# Side-chain changes at a nanobody interface with a mycobacterial TetR family regulator

An arginine at the very end of the target chain marked one edge of the binding site, beside a helical face of hydrophobic and acidic residues. The target was a TetR family transcriptional regulator from Mycobacterium, and the binder was a nanobody (VHH). Every structure and binding outcome came from prediction, not measurement.

Target sequence: MSNVLDAISTEHRPVIEQELENRNPALFDELRRTEKPTNEQSDAVIDLLSDALMKTFGPDWVPNDYGLKIERAIDAYLETWPIYR

Starting nanobody: EVQLLESGGGEVQPGGSLRLSCAASGFAVEHYSVSWYRQAPGKQREWVSTINLLGQIKYAESVKGRFTISRDNAKNTLYLQMSSLRAEDTAVYYCARDKTVLFLGGDEDDVDVWGQGTLVTVKP

The predicted pose of the binder on its target:
């Protein structure tokens, strides 16, 4: 069975998994048991990644190298799992 | 299906105010870079303002201090509050979603979804 994270490109998946494990391991466990995320699960992933991204900004409002990886991972997640409103 | 629907356009006197709305469906407005553009008769479409995923905002110089972009995440709606309107603000105003979530506007090549537009007329 392919879970939610398996559908995300292998280049961007590690950053998402790392942030999930560090910040919301319960959500990480849920996503590993699920083939498709709910809107609420995906909102939680994007919120978590956005908070992490914000912390990578310096005083010049430019993200560091890790922040760029997070930004690309957000793009990849939303490409794979659009959130409908 | 991803859609943007603008409303709130109309006629207004110089110096007046108007609020445009852009109802989004098929995506979460707070997770993307979303923008307003405008196109005056006979002119190229020009960028007006952008708000990105992190809430960072940028304005075109021609509207800075007079226009305010905002969003209401509960209503999934983008707004443009326009004040101190001038004749040169007459245009069709378009809501747009950008491809990349941190983009702060100015390049139509980054737009992946356009609304149909709403007409704002500032009387001479």

Residues are numbered sequentially along each chain, not by an antibody scheme. Each mutant was made from, and compared with, the best design so far, called the parent.

## CDR1 and the target's C-terminal tail

The His31Ser mutant was predicted to perform worse than the parent. Binder His31 had rested against target Asp43 and Ile46, and with serine the complex could not be modelled reliably. Serine was probably too short to cover that surface.

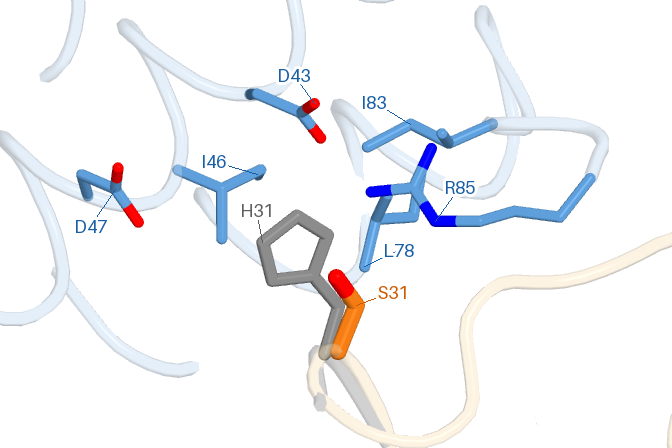
His31Ser near target Asp43 and Ile46, with the old side chain gray, the new one orange and target residues blue. The close-ups each come from a single predicted structure, whose polar contacts are dashed; the text goes by what most predictions agree on, which may be fewer bonds.

When Phe27Trp and Tyr32Met were combined, predicted binding worsened sharply. Binder Phe27 had only grazed target Ile83, Tyr84 and Arg85, while binder Tyr32 had lain against target Leu78. The mutant had no dependable placement, and either the bulkier ring at 27 or the loss of the ring at 32 could have been responsible.

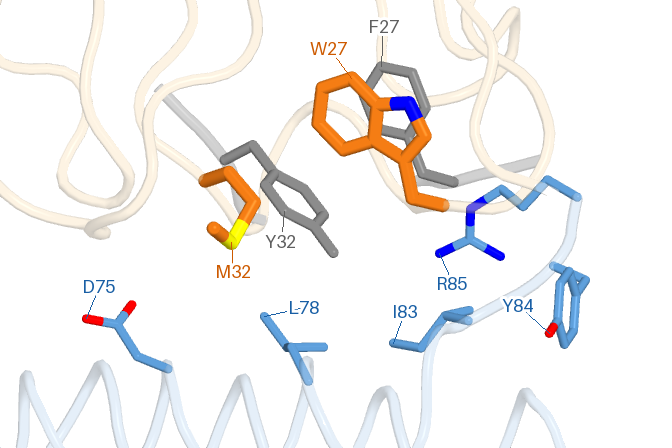
Phe27Trp and Tyr32Met with target Leu78, Ile83, Tyr84 and Arg85.

Against the parent, Phe27Tyr alone likely lost on binding. It added just a hydroxyl to a ring at the fringe of the target's tail, yet left the binding mode uncertain. This suggested little tolerance for extra size or polarity there.

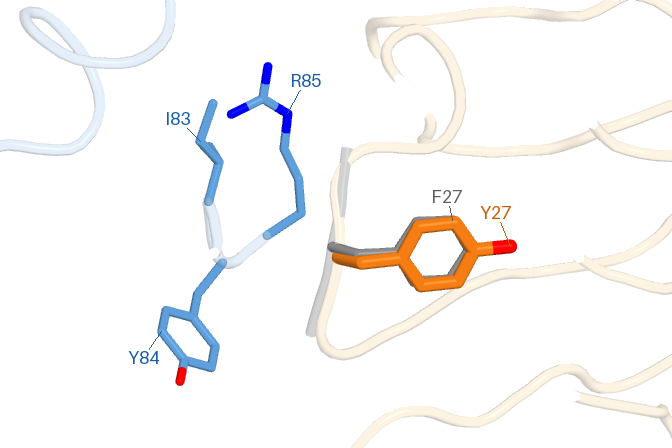
Phe27Tyr beside target Ile83, Tyr84 and Arg85.

Calculations indicated that Gly26Ala with Phe27Leu was roughly neutral toward complex formation. Binder residue 26 traded its backbone hydrogen bond with target Arg85 for packing against target Tyr84, and Leu27 only brushed target Ile83. Nearby, binder Ala28 gained contact with Ile83, and binder His31 switched from packing to hydrogen bonding with target Asp43. Gains and losses apparently balanced, and the parent was retained.

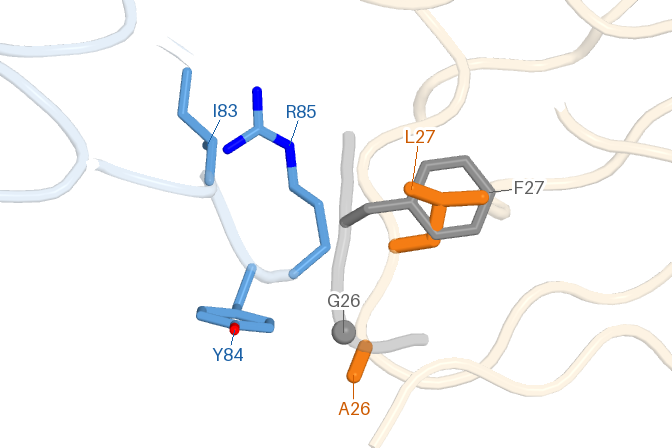
Gly26Ala and Phe27Leu with target Ile83, Tyr84 and Arg85.

## CDR1 and CDR2 along the helical face

Gly26Met with Leu54Tyr was likely very detrimental to binding. Binder Leu54 had nestled among target Ser50, Leu53, Met54 and Phe57, a largely hydrophobic patch suited to an aliphatic side chain. No convincing complex emerged. Tyrosine may have crowded the patch, or methionine may have disturbed the backbone bond to target Arg85.

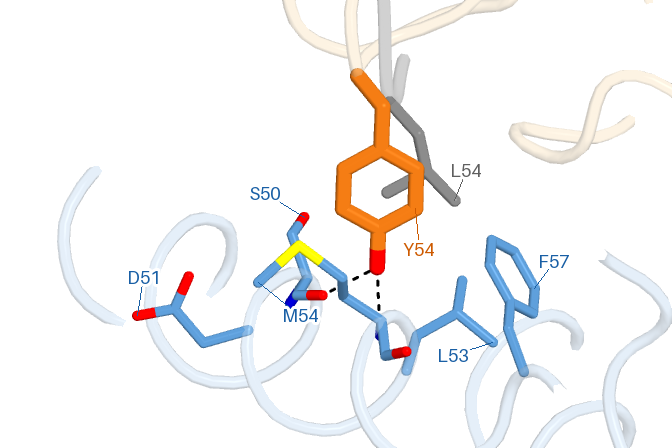
Leu54Tyr among target Ser50, Leu53, Met54 and Phe57.

The mutant carrying Gly26Ile and Leu53Met was expected to perform worse than the parent. The binder's Leu53 had contacted target Ser50 and Ile74, and its Gly26 had bonded to the tail. Isoleucine restricts the backbone and methionine is more flexible than leucine, but neither effect was isolated, and the new contacts were uncertain.

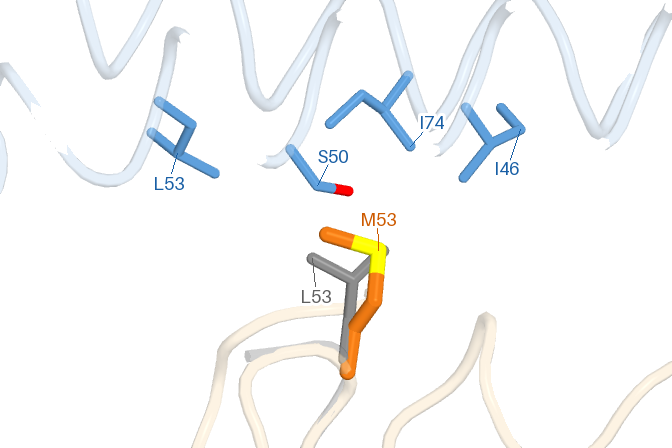
Binder Leu53Met near target Ile46, Ser50 and Ile74.

With His31Arg, computed binding improved. Where histidine had simply leaned on target Asp43 and Ile46, arginine kept the Ile46 contact and formed salt bridges with target Asp43 and Asp47. These acids lie one helical turn apart, within reach of a single guanidinium group, and pairing with them apparently outweighed the nearby positive charge of target Arg85. This mutant became the parent.

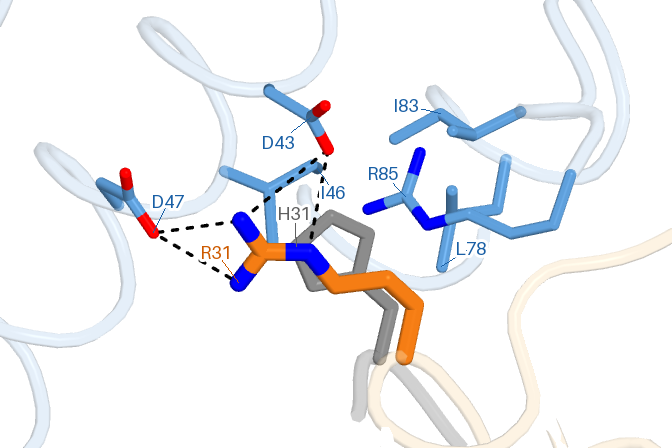
His31Arg with target Asp43, Ile46, Asp47 and Arg85.

Against that parent, Leu53Ile with Gln56Met likely won on binding. Binder residue 53 went from packing against target Ile74 to light contact with target Ile46, Ser50 and Ile74. Binder Met56 settled onto target Phe57 and Trp61, which glutamine had hardly reached. Methionine suits aromatic surfaces and offered a plausible explanation, although it was not tested alone. Both changes were carried forward.

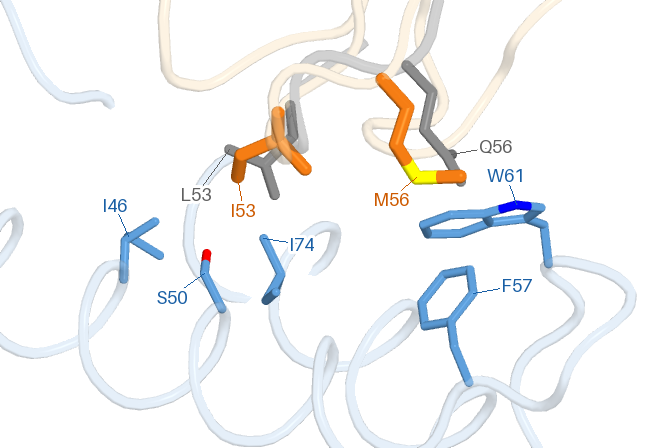
Leu53Ile and Gln56Met with target Ser50, Phe57, Trp61 and Ile74.

## CDR1 at target Asp43 and Asp47

Calculations indicated that Arg31Val disfavored complex formation. Valine made hydrophobic contact with target Ile46 and Leu78 but gave up the salt bridges and a hydrogen bond to the Asp43 backbone. Nonpolar packing seemed an inadequate substitute for charge pairing.

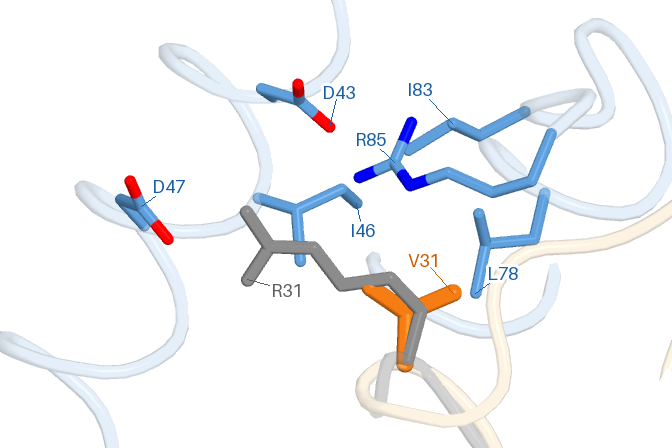
Arg31Val near target Asp43, Ile46, Asp47 and Leu78.

The reversion Arg31His was likely detrimental to binding. Histidine again lay against target Asp43 and Ile46 without salt bridges, and binder Ala28 lost its packing against target Ile83. A shorter, mostly uncharged side chain thus ranked below arginine in both backgrounds.

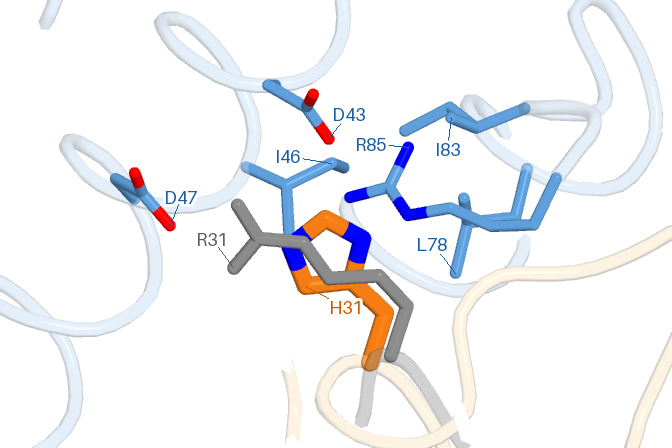
Arg31His near target Asp43, Ile46, Asp47 and Ile83.

The mutant combining Arg31Pro and Tyr32Asp was predicted to perform far worse than the parent. It could not be placed on the target with confidence. Proline removed the partner of target Asp43 and Asp47 and may have distorted CDR1, while aspartate put a negative charge where tyrosine had met the hydrophobic target Leu78.

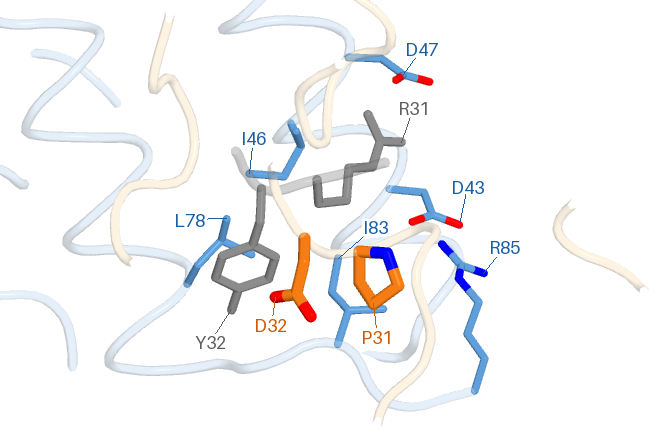
Arg31Pro and Tyr32Asp with target Asp43, Asp47 and Leu78.

## The surface from target Glu71 to the tail

With Ile57Thr and Thr100Ser, predicted binding held about level. Binder residue 57 made no lasting target contact in either form. In CDR3, Thr100 had skimmed target Glu71 and Asp75, and serine formed a hydrogen bond to Glu71. Such a bond competes with water and may have added little. Neither change was kept.

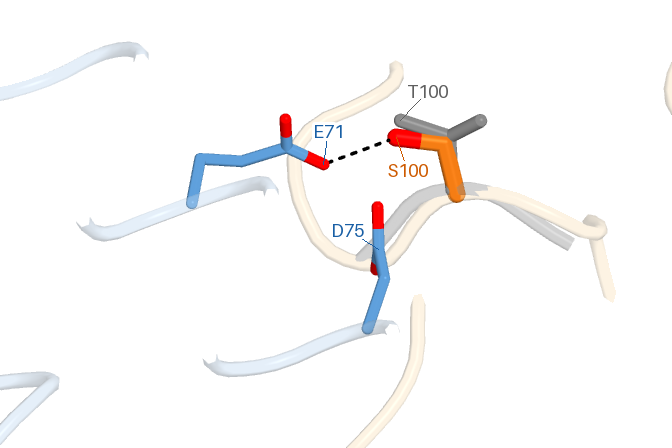
Thr100Ser beside target Glu71 and Asp75.

Against the parent, Ala28Val likely lost on binding. Valine still touched target Ile83 and Arg85, but the backbone hydrogen bond to Ile83 disappeared, as did the contact between binder framework residue Asn76 and Arg85. The branched side chain probably held the two backbones apart.

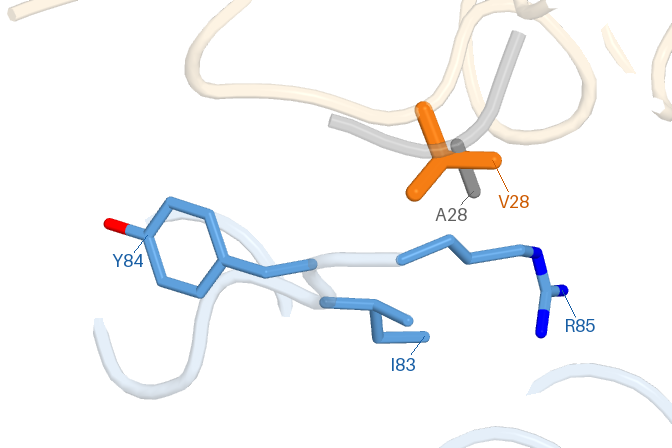
Ala28Val against target Ile83, Tyr84 and Arg85.

Calculations indicated that Tyr32Gln with Asp98Ala strongly favored complex formation. Binder Gln32 kept only a glancing contact with target Leu78, and binder residue 98 had no stable target contact before or after. Binder Thr100 gained packing against target Asp75, but the contacts did not explain so large an effect. Removing a negative charge may have eased the approach to an acidic surface, or the loops may have settled differently. Both changes entered the parent.

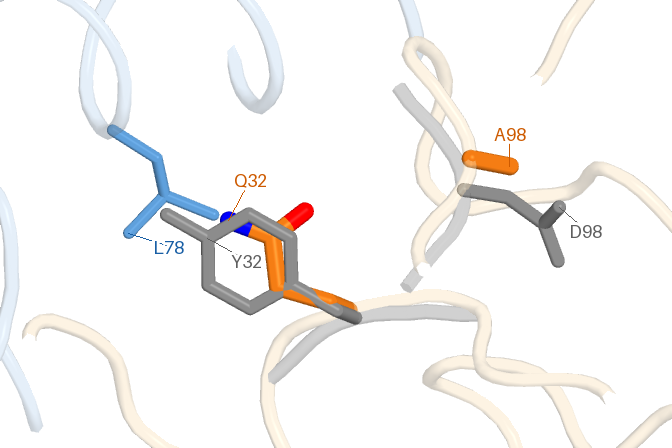
Tyr32Gln and Asp98Ala with target Leu78.

Arg31Phe with Leu102His was likely highly detrimental to binding. Binder Leu102 had lain against target Leu53, Phe57 and Glu71, and the mutant gave no trustworthy bound structure. Phenylalanine could not form arginine's salt bridges, and histidine brought polarity to a mostly hydrophobic contact, so both may have contributed.

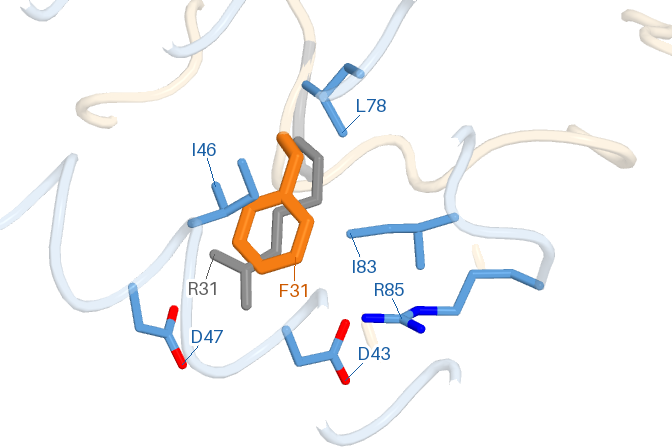
Arg31Phe near target Asp43, Ile46 and Asp47.

The mutant with Gln32Phe and Thr100Tyr was predicted to perform worse than the parent. Binder Phe32 restored packing against target Leu78, whereas Tyr100 lost threonine's close fit with target Asp75 and only skirted it and Glu71. Tyrosine may have been too large there, although a cost from the ring at 32 could not be excluded.

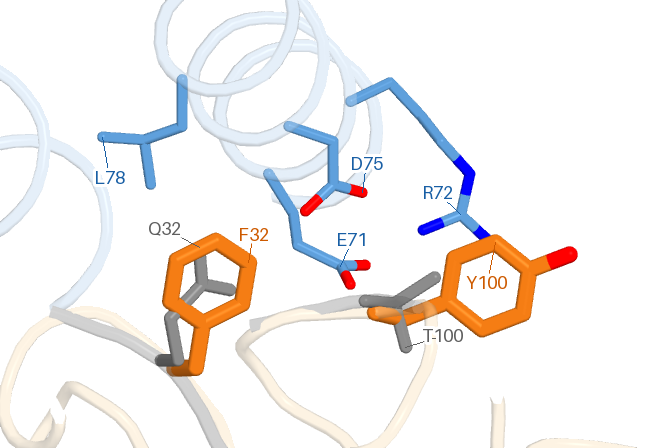
Gln32Phe and Thr100Tyr with target Glu71, Asp75 and Leu78.

## The whole interface

The best design carried His31Arg, Tyr32Gln, Leu53Ile, Gln56Met and Asp98Ala. Its predicted binding was far better than that of the starting nanobody, and its interface was modelled with confidence.

Final nanobody: EVQLLESGGGEVQPGGSLRLSCAASGFAVERQSVSWYRQAPGKQREWVSTINILGMIKYAESVKGRFTISRDNAKNTLYLQMSSLRAEDTAVYYCARAKTVLFLGGDEDDVDVWGQGTLVTVKP

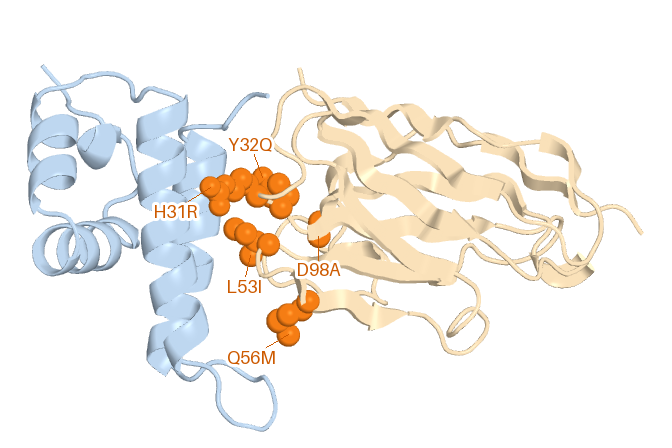
The final complex, with the target pale blue, the binder pale orange and side chains that differ from the start as orange spheres.

The predictions favored a long, positively charged side chain at binder position 31, where arginine paired with target Asp43 and Asp47. At the tail, they favored a small residue at binder position 28, where alanine allowed a backbone bond to target Ile83, while binder Glu30 formed a salt bridge with target Arg85 and binder Asn76 rested against it. Nonpolar binder residues Leu54, Met56, Val101 and Leu102 covered target Leu53, Met54, Phe57 and Ile74, and the compact binder Thr100 met target Asp75. Binder Gln32 and Ala98 were favored as a pair, as were Ile53 and Met56.

The predictions argued against replacing binder Arg31 or enlarging binder residues 27 and 28. Bulky residues at 26, methionine at 53, tyrosine at 54 or 100, histidine at 102, and methionine, aspartate or phenylalanine at 32 also appeared best avoided, though each was tested only alongside another change.